A loop phenylalanine, side by side with a tyrosine, is the most distinctive residue of this site on the SWIB/MDM2 domain of R508, a putative SWIB domain-containing protein from Acanthamoeba polyphaga mimivirus. The binder is a 126-residue nanobody with three binding loops, CDR1 to CDR3. Every structure and effect described here is predicted, and none rests on a binding measurement.

Target sequence: GFNKPQTVPQSLKDLLKINDDVLSRSKVTELMYKYFTDNKMYNSKTKREIIPNSKIKKLFGMKEGDIITFYNMQTWLKKVYNE

Starting nanobody: EVQLLESGGGLVQPGGSLRLSCAASGFTSSYSFLSWVRQAPGKGPEWVSGIVWHPGVTYYADSVQGRFTISRDNSKNTLYLQMNSLRAEDTAVYYCARASLSDFEEMPKHGLFDSRGQGTLVTVSS

Folding the sequences together gives this model.
Amino acid sequence: GFNKPQTVPQSLKDLLKINDDVLSRSKVTELMYKYFTDNKMYNSKTKREIIPNSKIKKLFGMKEGDIITFYNMQTWLKKVYNE
Amino acid sequence: EVQLLESGGGLVQPGGSLRLSCAASGFTSSYSFLSWVRQAPGKGPEWVSGIVWHPGVTYYADSVQGRFTISRDNSKNTLYLQMNSLRAEDTAVYYCARASLSDFEEMPKHGLFDSRGQGTLVTVSS
Repeated sequence: GFNKPQTVPQSLKDLLKINDDVLSRSKVTELMYKYFTDNKMYNSKTKREIIPNSKIKKLFGMKEGDIITFYNMQTWLKKVYNE
Repeated sequence: EVQLLESGGGLVQPGGSLRLSCAASGFTSSYSFLSWVRQAPGKGPEWVSGIVWHPGVTYYADSVQGRFTISRDNSKNTLYLQMNSLRAEDTAVYYCARASLSDFEEMPKHGLFDSRGQGTLVTVSS
């Protein structure tokens, strides 16, 4: 299902340094988790919550009290794709 | 190609312990969700426990919370399930299963795993 190449939103290309115009959702997801890892965005105690930096907050349009988890990350990503 | 091979099943008395292993090959993505799923005779599959391979975040079904511990060894590319305080209702074939994190929000759903092993039988009986 998510292996089909799709147009990558410019905001994701800018954040993730993607040169390709199309990538699968699976590949974008891998790059997002690499970004979280590289920027040390995991909660140090539970690791169940991804602690957004300012660029992620802007990308996802997050408000105070919003959280990112492994269960809801795809929901946030869908918003970037206007889905 | 991902291949998963479970081992460590057997016959154990109630209150006993067993450790299951799942050897993975062809597994190169650190962005996978690996799970143990069990199926008792005449019942549908039941998700038991899972781990986000990196950074190692663990999840458990309520029925096993506090009794089972999932873990993995990156150097051996192996998933483990330590089962303590076993009960008769834990009797099942236990499968190791893999899913992409792109499908994670629909976890645990039986149709979302893209790879599964042949299973290892755990029998808990007096």

Numbering runs sequentially along each chain, not by an antibody scheme. Each trial alters the baseline, the best design so far. Changed residues always belong to the nanobody, and the residues they touch to the target.

Problem 1. The starting nanobody has no reliably modelled position on the target, so its contacts are unknown. What comes of changing glutamate 105 to histidine and methionine 107 to isoleucine, both in CDR3?

Solution. The pair is predicted to be deleterious and is dropped. Placement remains uncertain, leaving no contacts to explain why.

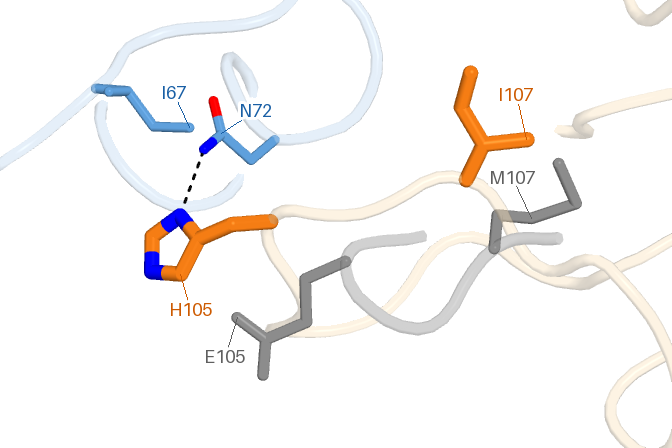
Glutamate 105 to histidine and methionine 107 to isoleucine, with the old binder overlaid on the new pose, old side chains gray, new ones orange, and target Ile67 and Asn72 blue. Here and below, any dashes link polar atoms that lie close in one sampled model; some don't hold up in repeat predictions, and the text doesn't count them.

Problem 2. With its contacts still unknown, how does changing methionine 107 to tyrosine fare alone?

Solution. This is a poorer predicted binder, again without a dependable pose to interpret. The starting design remains the baseline.

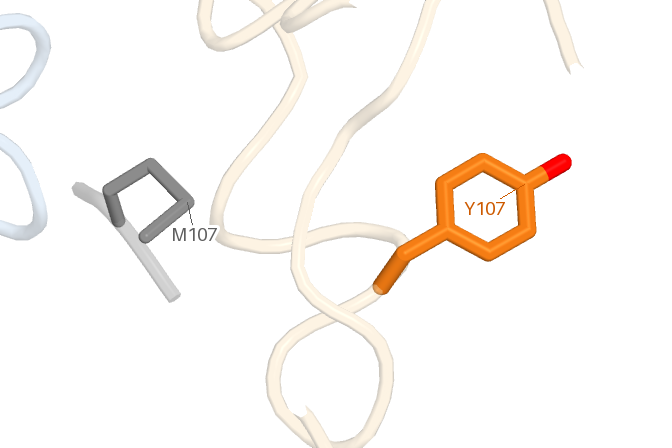
Methionine 107 to tyrosine, with the old binder overlaid on the new pose and no target residue near enough to draw.

Problem 3. Another CDR3 residue without assignable contacts is Ser102. What does changing serine 102 to alanine do?

Solution. Predicted binding is far stronger, and this becomes the baseline. The nanobody now adopts a defined pose, with Ala102 against target Phe2, Ser26 and Thr29. Only a hydroxyl is removed, suggesting that this spot prefers a small nonpolar group to a polar one that is costly to bury.

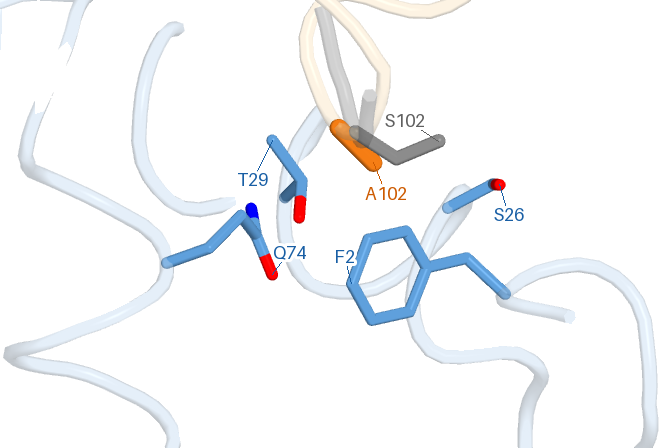
Serine 102 to alanine, with target Phe2, Ser26, Thr29 and Gln74.

Problem 4. Pro55 in CDR2 rests on target Tyr42 and Lys47, while Asp103 in CDR3 grazes Phe2. What follows from proline 55 to leucine plus aspartate 103 to leucine?

Solution. The pair is predicted to be beneficial and is carried forward. Leu55 keeps both partners and reaches Phe70, while Leu103 settles against Phe2. Elsewhere in the nanobody, His54 gains a hydrogen bond to Tyr42, Leu101 meets Phe70, and Ala102 leaves Ser26. Better covering of aromatic rings probably helps, though neither leucine can be credited alone.

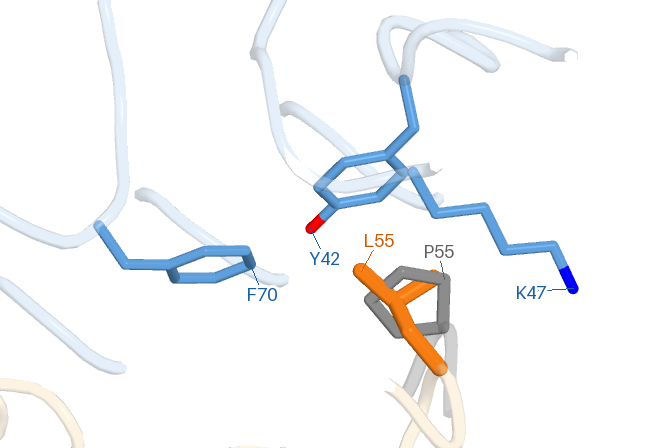
Proline 55 to leucine, with target Tyr42, Lys47 and Phe70.

Problem 5. Leu55 touches target Tyr42, Lys47 and Phe70, and Phe104 in CDR3 lies against Phe70 and Tyr71. How do leucine 55 to isoleucine and phenylalanine 104 to leucine fare together?

Solution. They are predicted to be neutral, so the baseline stands. Ile55 keeps the same partners, while Leu104 retains only Phe70. Nanobody Ala102 regains Ser26, and Glu105 meets Gln74 and forms a salt bridge with Lys78, perhaps offsetting the lost ring contact.

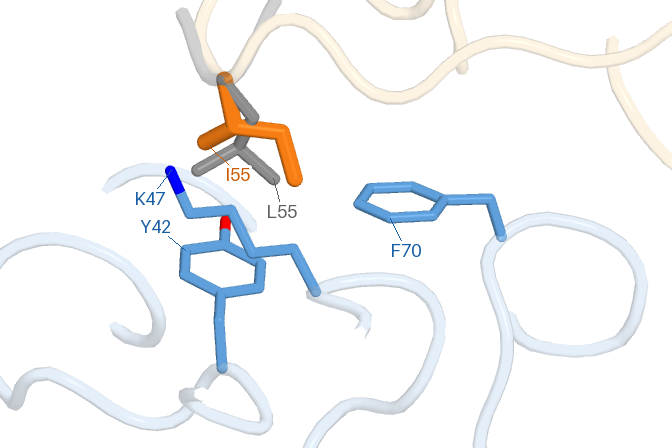
Leucine 55 to isoleucine, with target Tyr42, Lys47 and Phe70.

Problem 6. His54 in CDR2 hydrogen-bonds to target Tyr42, and Phe104 spans Phe70 and Tyr71. What if histidine 54 to phenylalanine accompanies phenylalanine 104 to leucine?

Solution. Predicted binding is about the same, and neither change is kept. Phe54 trades the hydrogen bond for packing against Tyr33, Tyr42 and Phe70, while Leu104 holds only Tyr71. Nanobody Ala102 and Glu105 make the same gains as in the previous trial, but Tyr31 loses Lys34 and Leu101 loses Phe70. Gains and losses seem to cancel.

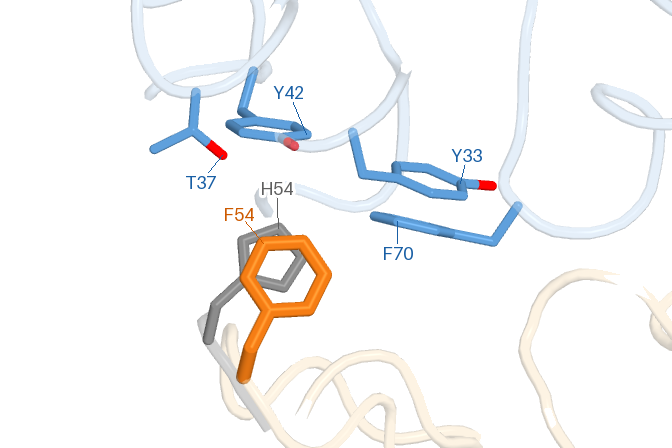
Histidine 54 to phenylalanine, with target Tyr33, Thr37, Tyr42 and Phe70.

Problem 7. Tyr31 in CDR1 lies on the target's helical Glu30, Tyr33 and Lys34, while Glu105 only brushes Tyr71. What is the effect of tyrosine 31 to phenylalanine with glutamate 105 to asparagine?

Solution. The result is a better predicted binder and the new baseline. Phe31 contacts Tyr33, Lys34 and Thr37, and Asn105 sits against Tyr71, hydrogen-bonding to its backbone. A less polar ring may suit the helix, and a short amide can donate a hydrogen bond where glutamate cannot. Either change, or both, could be responsible.

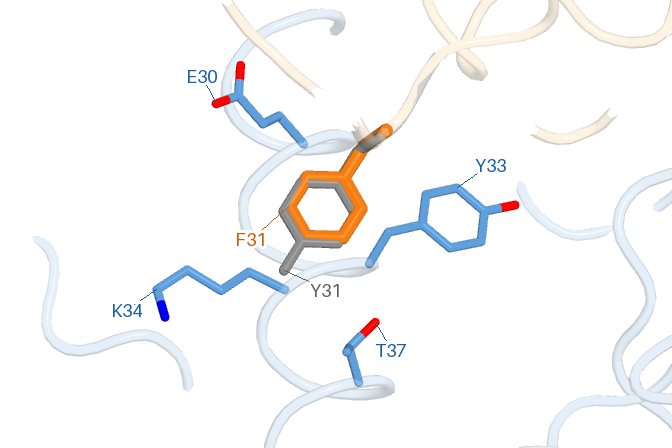
Tyrosine 31 to phenylalanine, with target Glu30, Tyr33, Lys34 and Thr37.

Problem 8. Val52 in CDR2 touches target Phe70. How does valine 52 to isoleucine compare?

Solution. Predicted binding is weaker, so valine stays. Ile52 still meets Phe70, but nanobody Leu101 loses that ring, while Glu106 picks up Phe2. The extra carbon may crowd a snug fit.

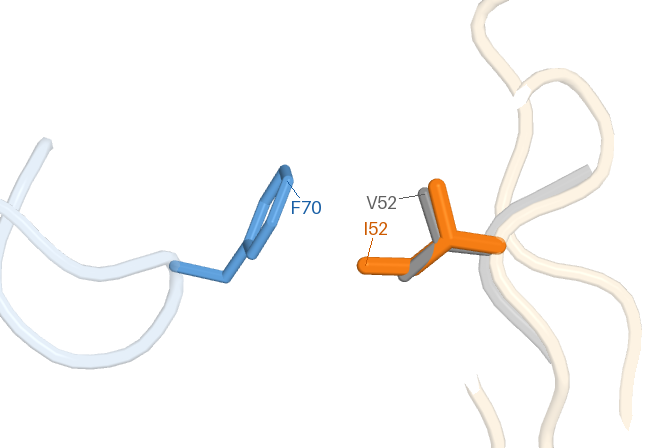
Valine 52 to isoleucine, with target Phe70.

Problem 9. Val52 shares target Phe70 with CDR3 Leu101, which also touches Tyr33. What happens with valine 52 to leucine and leucine 101 to phenylalanine?

Solution. The pair is predicted to be strongly deleterious and is discarded. The nanobody can no longer be placed reliably. Two larger side chains might overfill the space around Phe70, but there are no contacts to confirm this.

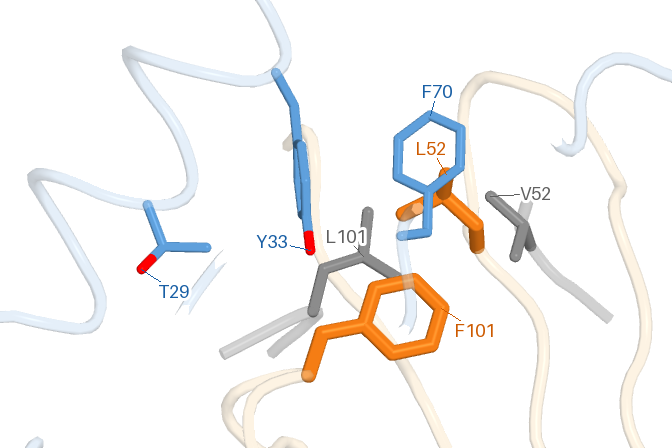
Valine 52 to leucine and leucine 101 to phenylalanine, with target Thr29, Tyr33 and Phe70.

Problem 10. Ser29 in CDR1 skims target Glu30, and Phe104 rests on Phe70 and Tyr71. What do serine 29 to lysine and phenylalanine 104 to tyrosine yield?

Solution. They give a far poorer predicted binder, and the baseline holds. No trustworthy pose remains. Burying a new hydroxyl against the target's rings could be costly, though the lysine may equally be responsible.

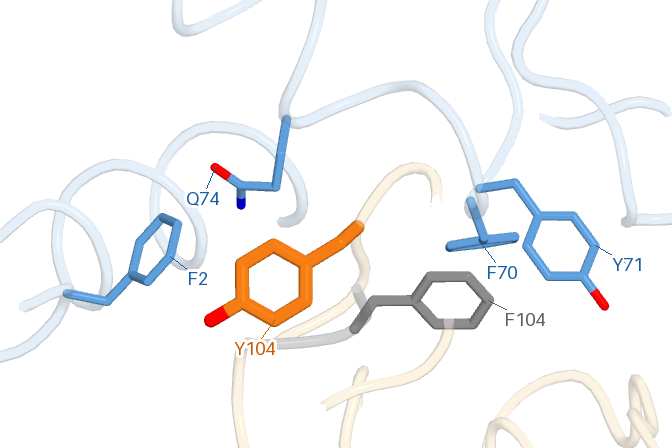
Phenylalanine 104 to tyrosine, with the old binder overlaid on the new pose, and target Phe2, Phe70, Tyr71 and Gln74.

Problem 11. His54 and Asn105 nestle against target Tyr42 and Tyr71 respectively, each making a hydrogen bond. How does histidine 54 to phenylalanine fare alongside asparagine 105 to serine?

Solution. Predicted binding is far weaker, and both changes are dropped. Phe54 contacts Tyr33 and Tyr42, Ser105 scarcely reaches Tyr71, and nanobody Phe31 loses Tyr33 and Lys34. New hydrogen bonds join nanobody Ser30 to Glu30 and the Ala102 backbone to Gln74, and Met107 meets Tyr71. These apparently cannot replace the original hydrogen bonds and helix packing.

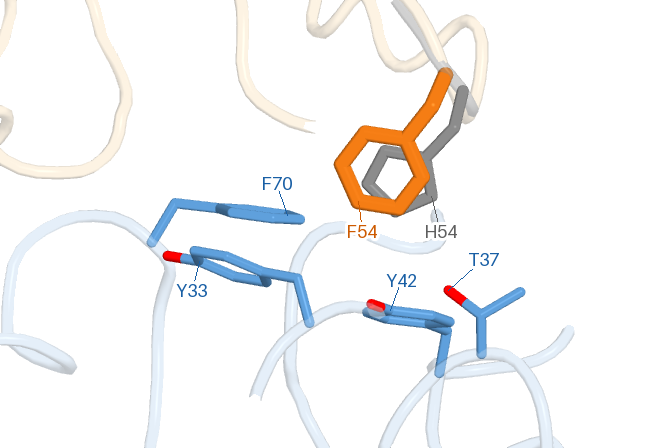
Histidine 54 to phenylalanine, with target Tyr33, Thr37, Tyr42 and Phe70.

Problem 12. His54 touches and hydrogen-bonds to target Tyr42, whereas nearby Gly56 has no lasting partner. What about histidine 54 to phenylalanine with glycine 56 to aspartate?

Solution. The combination is predicted to be deleterious and is set aside. Phe54 touches Tyr42 without the hydrogen bond, and Asp56 finds no steady partner. The cost may lie in that missing bond or in losing glycine's flexibility in CDR2.

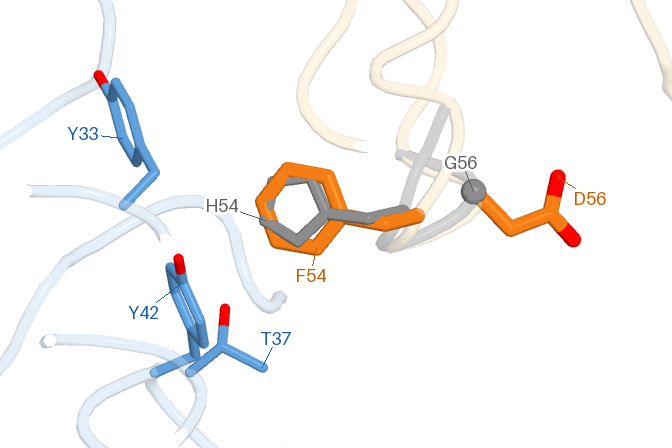
Histidine 54 to phenylalanine and glycine 56 to aspartate, with target Tyr33, Thr37 and Tyr42.

Problem 13. Leu103 covers target Phe2, and Phe104 covers Phe70 and Tyr71. What results from leucine 103 to isoleucine and phenylalanine 104 to glycine?

Solution. This is a much poorer predicted binder, leaving the baseline intact. Gly104 hardly touches Tyr71, and Ile103 shifts onto Phe70 and Tyr71. The nanobody's own Phe33 meets target Tyr33 and Phe70, and its Trp47 meets Tyr71, but His54 loses Tyr42 and Leu101 loses Tyr33. Removing the ring plausibly leaves a gap that the interface rearranges to fill.

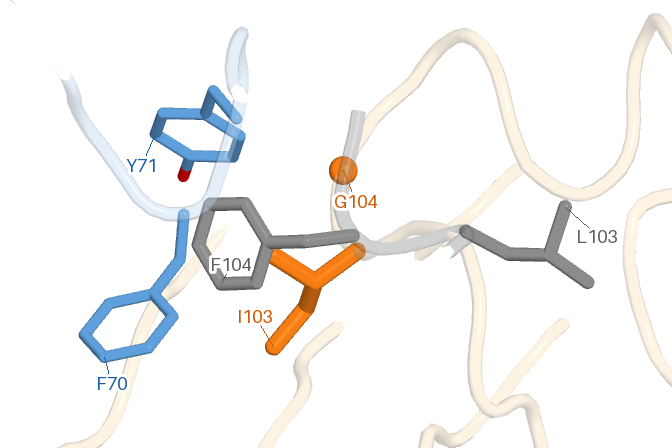
Leucine 103 to isoleucine and phenylalanine 104 to glycine, with target Phe70 and Tyr71.

Problem 14. Ser32 in CDR1 makes no consistent target contact. What does serine 32 to phenylalanine do?

Solution. Predicted binding is slightly stronger, and the change is kept. Phe32 also lacks a steady partner, while nanobody His54 gains target Tyr33 and Leu101 loses Phe70. The contacts do not clearly explain the small gain, which may be indirect.

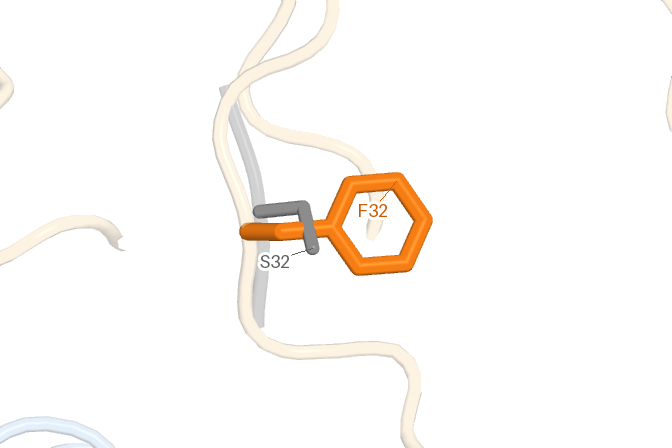
Serine 32 to phenylalanine, with no target residue near enough to draw.

The best design overall, a far better predicted binder than the start, carries Phe31, Phe32, Leu55, Ala102, Leu103 and Asn105, and its interface is modelled with confidence.

Final nanobody: EVQLLESGGGLVQPGGSLRLSCAASGFTSSFFFLSWVRQAPGKGPEWVSGIVWHLGVTYYADSVQGRFTISRDNSKNTLYLQMNSLRAEDTAVYYCARASLALFNEMPKHGLFDSRGQGTLVTVSS

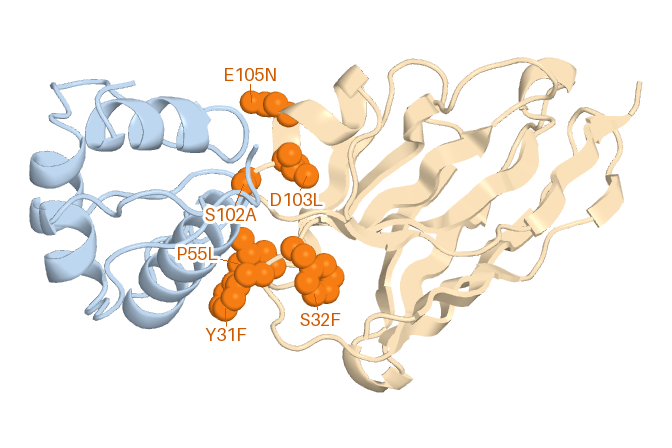
The whole final complex, with the target pale blue, the nanobody pale orange, and side chains that differ from the start as orange spheres.

The predictions favor nonpolar cover for this target's aromatic residues. In CDR3, that means a small alanine at 102 against Thr29, leucines at 101 and 103 against Tyr33 and Phe2, and a bulky hydrophobic residue at 104 against Phe70 and Tyr71. In CDR1, Phe31 lies along the target helix. In CDR2, a compact Val52 meets Phe70, a branched hydrophobic residue at 55 spans Tyr42, Lys47 and Phe70, and Val57, Thr58 and Tyr59 engage Arg48. The favored design adds hydrogen bonds from His54 to Tyr42 and from Asn105 to the Tyr71 backbone.

The predictions argue against serine at nanobody position 102 and extra bulk at 52. Less certainly, because the evidence comes from paired changes, they disfavor phenylalanine at 101, glycine or tyrosine at 104, and giving up the hydrogen bonds at 54 and 105 together.